The surface we are looking at belongs to a HIT domain-containing protein. It is made mostly of loops: a stretch near the N-terminus that includes a short piece of helix, a neighbouring loop, and another from much later in the chain. Our binder, a nanobody, covered it with all three CDR loops and part of its framework. Every structure and every verdict on binding here came from computation, and none from experiment.

Here is the target: MSPSDPQCLFCKIVEGKIPSRKVYEDEEILAFHDIHPWAPVHFLMIPKAHIPSMAQVEPQHAALLGRLMTLAPRLALQEGCNPYPAGGFRMVVNTGAEGGQEVPHLHVHVMGGPRPWLKG

And here is the starting nanobody: QWQLVESGGGLVQAGGSLRLSCTASGFNVRDFLMAWYRQTAGNEREWVAFIVGDGPPEYAKSVKGRFTISRDNAKNTVYLQMNSLKPEDTAVYYCATLNLYNLYNSEMHWGQGTPVTVSS

Residues are numbered sequentially along each chain, without an antibody scheme. At the outset, the binder's Leu33, Trp47 and Phe50 gathered around target Pro19, while its CDR3 reached target Leu9, Ile35 and Glu102. A script chose the substitutions, and each mutant was built on, and compared with, the best design so far.

## Mutant 1: Tyr104→Arg

When Tyr104→Arg was made in CDR3, predicted binding went up. The tyrosine had no consistent contact with the target, whereas the arginine grazed target Gln7, Gln101, Glu102 and Pro104. A long, positive side chain may suit the neighbourhood of that glutamate, although the contacts were faint. This mutant became the best design so far.

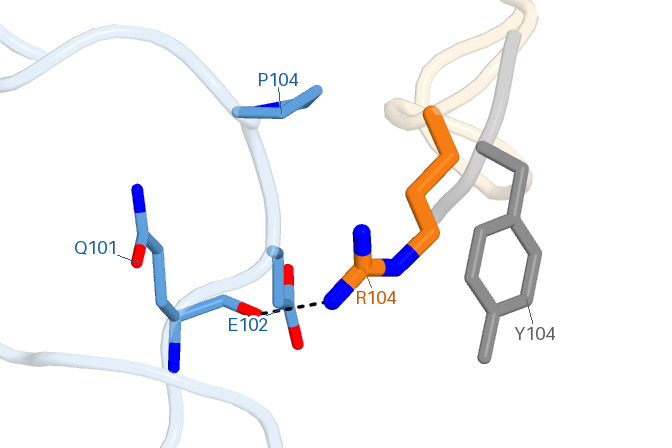
Tyr104→Arg, with the old side chain in gray, the new one in orange, and target Gln101, Glu102 and Pro104 in blue. The close-ups each come from a single predicted structure, whose polar contacts are dashed; the text goes by what most predictions agree on, which may be fewer bonds.

## Mutant 2: Leu100→Ile

With Leu100→Ile in CDR3, the binder was predicted to bind about as well as before. Both isomers rested against target Ile35 and His36, so moving the branch point apparently mattered little. Leucine stayed.

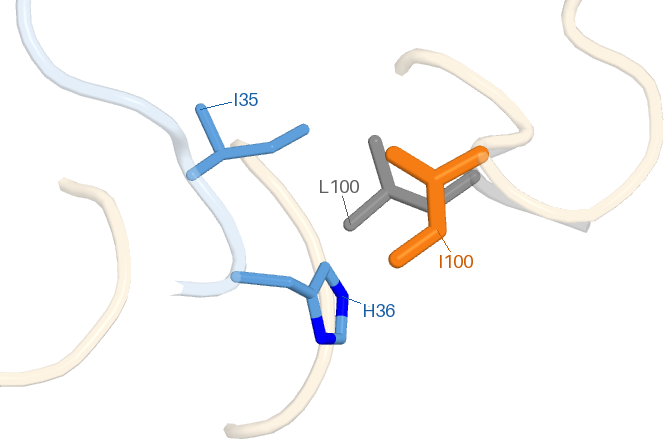
Leu100→Ile beside target Ile35 and His36.

## Mutant 3: Gly55→Ala

The computed affinity of the Gly55→Ala mutant was on par with the best design so far. In CDR2, the added methyl group turned a glancing touch on target Arg21 into packing, but that brought no clear benefit, and glycine was retained.

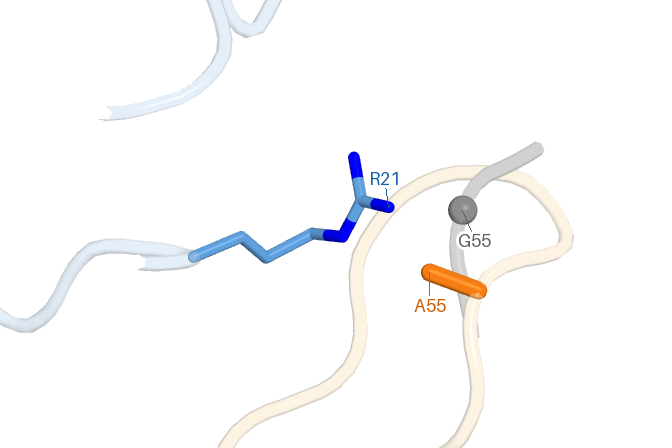
Gly55→Ala next to target Arg21.

## Mutant 4: Val52→Phe

When Val52→Phe was made in CDR2, predicted binding fell sharply. Valine had nestled against target Ile35; with phenylalanine, the binder could not be placed reliably. Perhaps a space that fitted a compact aliphatic group had no room for a ring. Valine was kept.

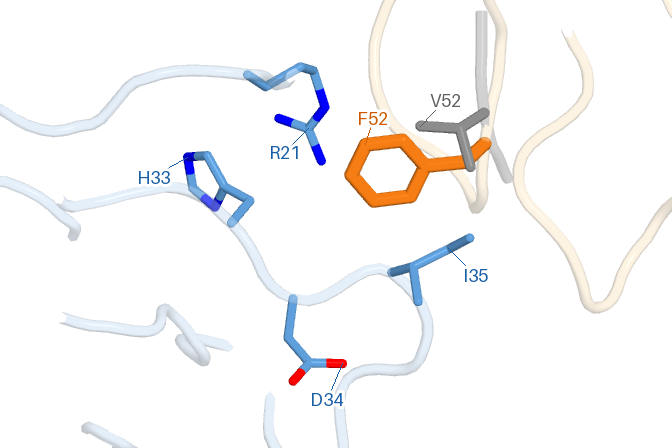
Val52→Phe with target Arg21, His33, Asp34 and Ile35.

## Mutant 5: Glu58→Tyr/Arg104→Lys

With Glu58→Tyr/Arg104→Lys in place, the binder was expected to bind far worse. Glu58 in CDR2 had packed against target Arg21 and formed a salt bridge with it, while the binder's Arg104 had made only light contacts. The mutant had no dependable pose and was dropped. Neutral tyrosine cannot replace a salt bridge, but this pair alone could not show which substitution was responsible.

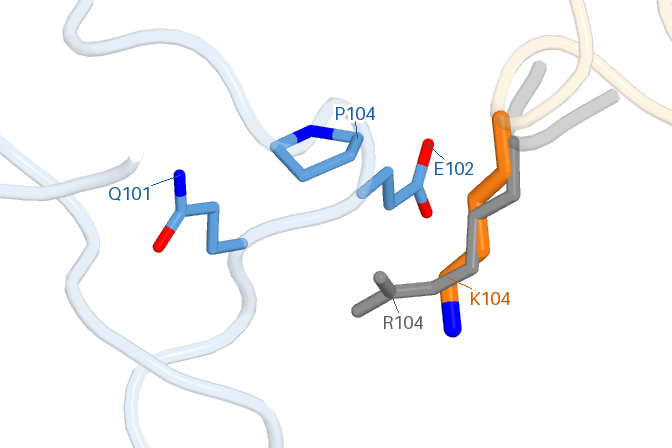
Arg104→Lys near target Gln101, Glu102 and Pro104.

## Mutant 6: Phe50→Asn

The modelled affinity of the Phe50→Asn mutant declined steeply. This CDR2 ring had lain across target Pro19, Ser20 and Arg21, and without it no convincing complex emerged. Aromatic faces pack well against proline, and a small polar amide probably could not supply that surface. Phenylalanine stayed.

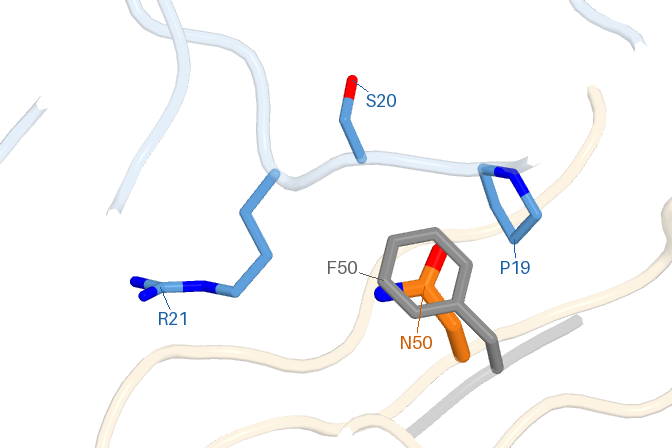
Phe50→Asn against target Pro19, Ser20 and Arg21.

## Mutant 7: Phe50→Ser/Pro56→Gly

When Phe50→Ser/Pro56→Gly was introduced, predicted binding dropped a long way. CDR2 lost both the ring over target Pro19 to Arg21 and a proline that had leaned on that same arginine, and the binder's position became uncertain. Lost packing and a floppier loop were both possible causes. Neither substitution was kept.

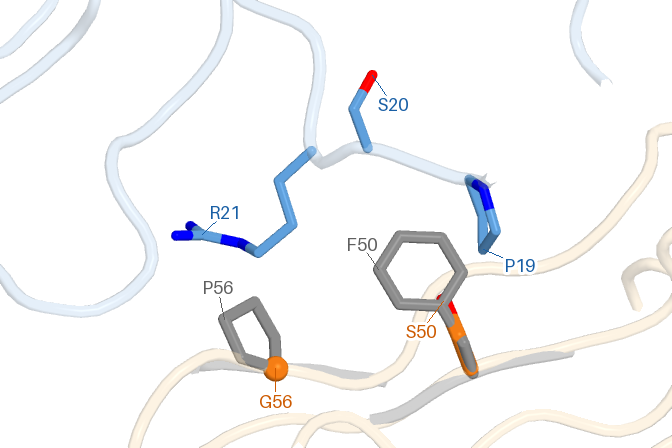
Phe50→Ser/Pro56→Gly laid onto the earlier design's pose, with target Pro19, Ser20 and Arg21.

## Mutant 8: Phe50→Val

With Phe50→Val, the binder was predicted to bind much more weakly. Valine is hydrophobic, but presumably too short to span target Pro19, Ser20 and Arg21 as the ring had. No trustworthy arrangement was found, and the mutant was set aside.

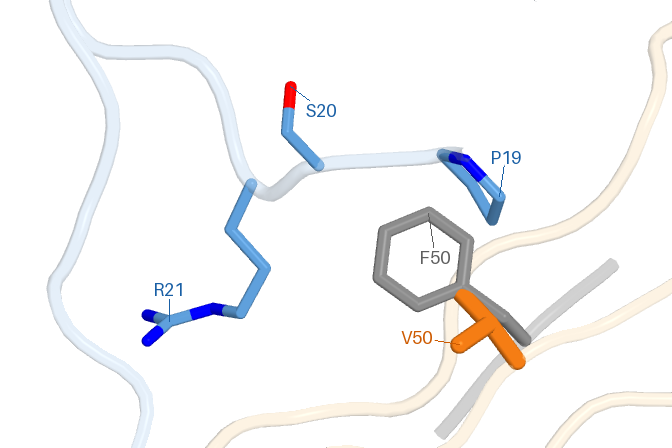
Phe50→Val facing target Pro19, Ser20 and Arg21.

## Mutant 9: Leu100→Ile/Arg104→Lys

The computed affinity of Leu100→Ile/Arg104→Lys roughly matched the best design so far, which remained unchanged. Isoleucine held on to target His36 but lost Ile35, and lysine kept only the arginine's light touch on target Gln7. Elsewhere, the binder's Asp31 gained a backbone hydrogen bond to target His36. Since lysine was tolerated here, Glu58→Tyr became the likelier culprit in mutant 5.

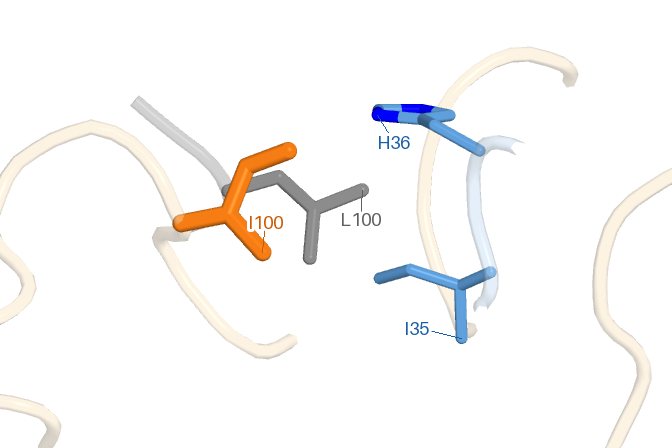
Leu100→Ile with target Ile35 and His36.

## Mutant 10: Pro56→Trp

When Pro56→Trp was made, predicted binding went down heavily. Proline had sat against target Arg21, and although tryptophan can stack on arginine, this mutant had no reliable placement. The indole may have been too bulky, or CDR2 may have needed proline's rigidity. Proline was retained.

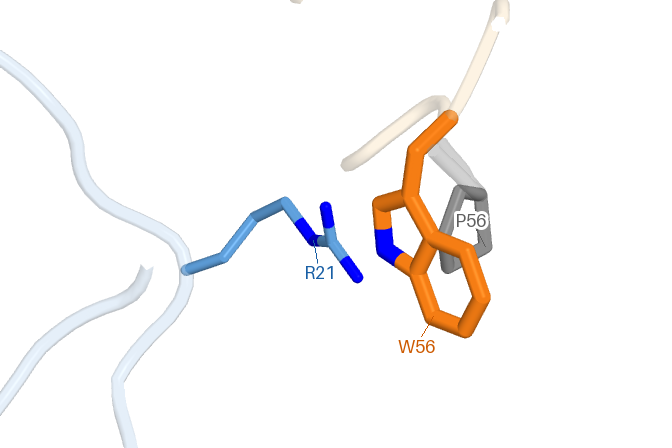
Pro56→Trp beside target Arg21.

## Mutant 11: Phe50→Met

With Phe50→Met in place, the binder was expected to bind far less well. Methionine approaches phenylalanine in size and greasiness, yet it gave no credible pose and was discarded. That suggested the target's Pro19 to Arg21 stretch favored a flat, rigid ring over a flexible chain.

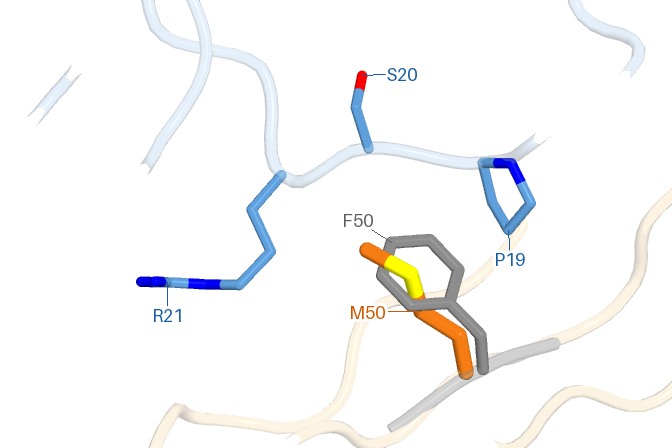
Phe50→Met over target Pro19, Ser20 and Arg21.

## Mutant 12: Ser106→Gly

The modelled affinity of the Ser106→Gly mutant improved over the best design so far. This CDR3 position gave up its packing against target Leu9 but kept its backbone hydrogen bond to target Lys12. Its neighbour Asn105 gained a backbone hydrogen bond to the same lysine, and the binder's Arg104 settled against target Pro104. Meanwhile, binder Leu100 and Leu103 lost their packing with target Ile35 and Val103, respectively. Glycine's backbone freedom may have let the loop reseat itself. The substitution was carried forward.

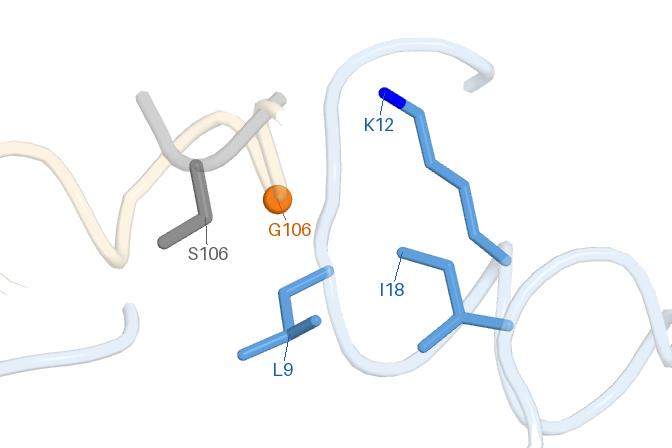
Ser106→Gly among target Leu9, Lys12 and Ile18.

## Mutant 13: Leu33→Lys

When Leu33→Lys was made in CDR1, predicted binding plunged. Leucine had only skimmed target Pro19 and Ile35, yet lysine left the binder without a well-defined position. Both target residues are nonpolar, so the cost may have come from burying a charge beside them. Leucine stayed.

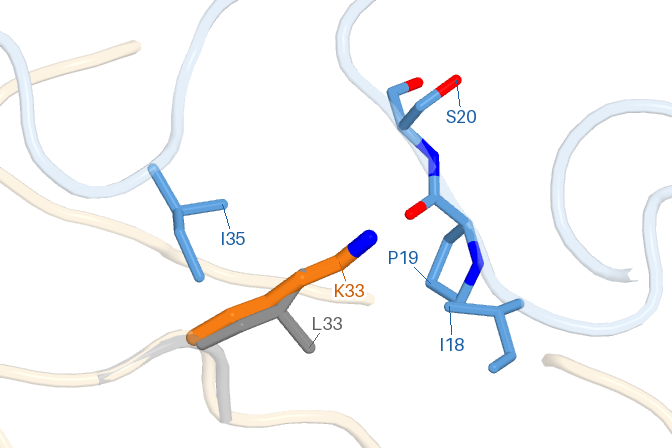
Leu33→Lys laid onto the earlier design's pose, with target Ile18, Pro19, Ser20 and Ile35.

## Mutant 14: Gly55→Ala/Met108→Leu

With Gly55→Ala/Met108→Leu, the binder was predicted to bind better. Alanine again packed against target Arg21, which glycine had merely brushed, and in CDR3 leucine took over methionine's contact with target Ile18. The less flexible leucine may have fitted that aliphatic surface well. Alanine alone had been neutral, but in an earlier design, and leucine was never tried alone, so the gain belonged to the pair. Both were kept.

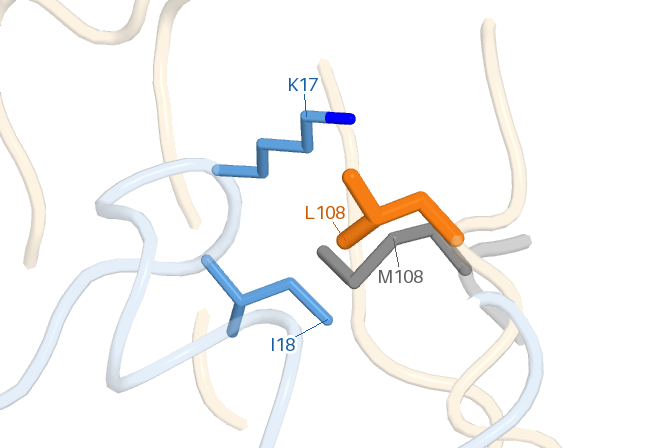
Met108→Leu beside target Lys17 and Ile18.

## Mutant 15: Phe50→Ala

The computed affinity of the Phe50→Ala mutant fell far below the best design so far. Only a methyl group remained to replace the ring that had covered target Pro19, Ser20 and Arg21, and the complex could not be modelled with confidence. The gains elsewhere had apparently not made the ring dispensable, and it stayed.

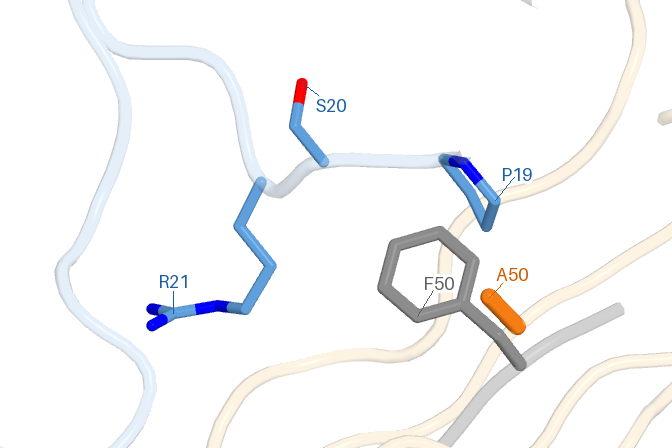
Phe50→Ala opposite target Pro19, Ser20 and Arg21.

## Mutant 16: Asn105→Thr

When Asn105→Thr was made in CDR3, predicted binding stayed put. Both residues hydrogen-bonded to target Lys12 through their backbone, which probably explains why exchanging one small polar side chain for another mattered so little. Asparagine was retained.

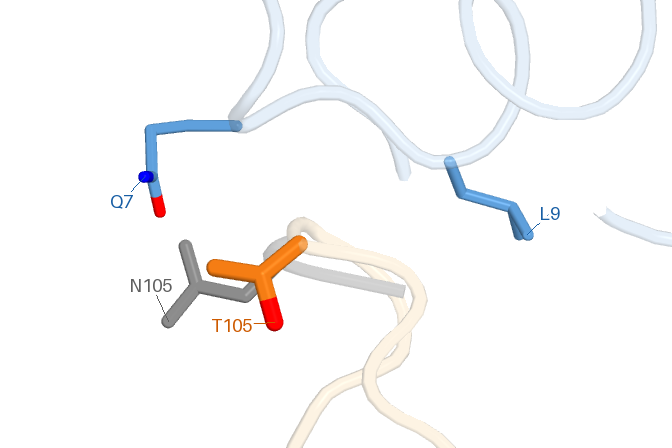
Asn105→Thr near target Gln7 and Leu9.

## Mutant 17: Phe32→Gln/Leu100→Ile

With Phe32→Gln/Leu100→Ile in place, the binder was expected to bind more strongly. Position 32 in CDR1 made no lasting target contact before or after, and position 100 lay against target His36 either way. The framework's Trp47 did gain a hydrogen bond to the backbone of target Gly16, but contacts at the substituted sites did not explain the result. Isoleucine had been neutral earlier and glutamine was untested alone, so neither could claim the credit. Both went forward.

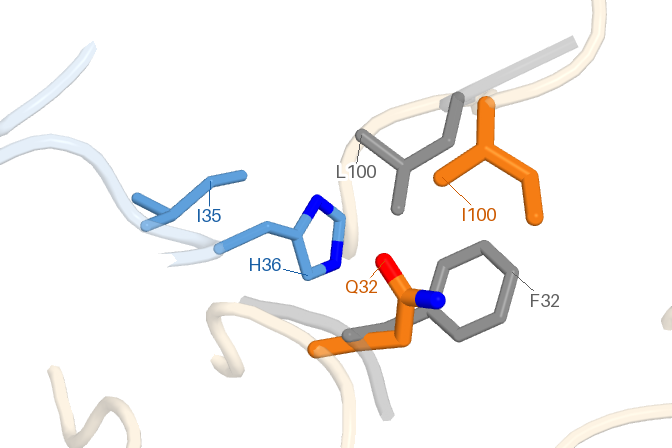
Phe32→Gln/Leu100→Ile with target Ile35 and His36.

## Mutant 18: Phe50→Ser/Arg104→Ala

The modelled affinity of Phe50→Ser/Arg104→Ala declined greatly relative to the best design so far. Serine still met target Pro19 but no longer packed against Ser20 or Arg21. The binder's Arg104 had by now been hydrogen-bonding to the backbone of target Gln101 and packing against Glu102 and Pro104; alanine only grazed those last two and target Gln7. The bond from binder Trp47 to target Gly16 also vanished. Both substitutions thinned the interface, so their shares could not be separated, and neither was kept.

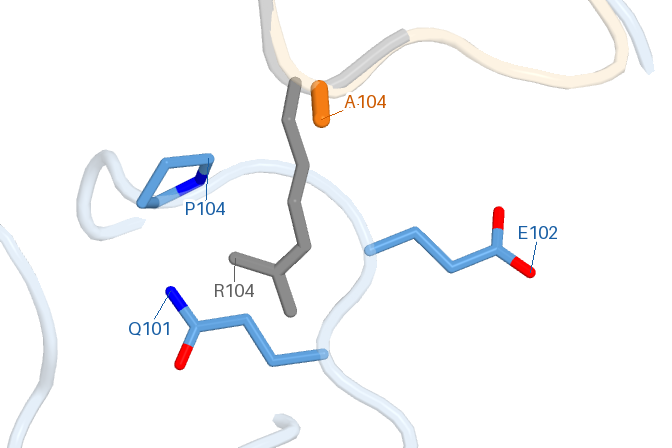
Arg104→Ala with target Gln101, Glu102 and Pro104.

## The resulting design

The best design overall was mutant 17, which carried Phe32→Gln/Gly55→Ala/Leu100→Ile/Tyr104→Arg/Ser106→Gly/Met108→Leu. Its predicted binding was far better than that of the starting nanobody, although confidence in the modelled interface was only moderate.

Here is its sequence: QWQLVESGGGLVQAGGSLRLSCTASGFNVRDQLMAWYRQTAGNEREWVAFIVGDAPPEYAKSVKGRFTISRDNAKNTVYLQMNSLKPEDTAVYYCATLNIYNLRNGELHWGQGTPVTVSS

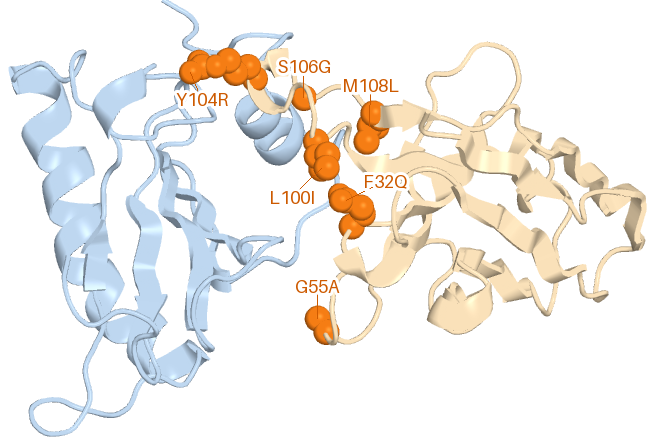
The whole final complex, with the target in pale blue, the binder in pale orange, and side chains that differ from the start as orange spheres.

So what did this target want from a binder? Most clearly, the predictions favored phenylalanine at binder position 50, spread across target Pro19, Ser20 and Arg21. Every replacement tried fared badly, though no other aromatic was tested. Around target Arg21 they favored the binder's compact Val52, rigid Pro56, a small residue at 55 and probably an acidic Glu58. The framework's Tyr37 and Trp47, never varied, hydrogen-bonded to the nearby target backbone.

In CDR3, the predictions favored a long, positive side chain at 104 near target Glu102, and glycine at 106, where the backbone of that residue and of 105 engaged target Lys12. Aliphatic side chains completed the surface: 98 and 103 on target Leu9, 108 on target Ile18, and leucine or isoleucine at 100 on target His36.

The things to avoid, by these predictions, were losing the ring at binder position 50, putting bulky aromatics at 52 or 56, and placing a positive charge at 33 beside the target's nonpolar Pro19 and Ile35.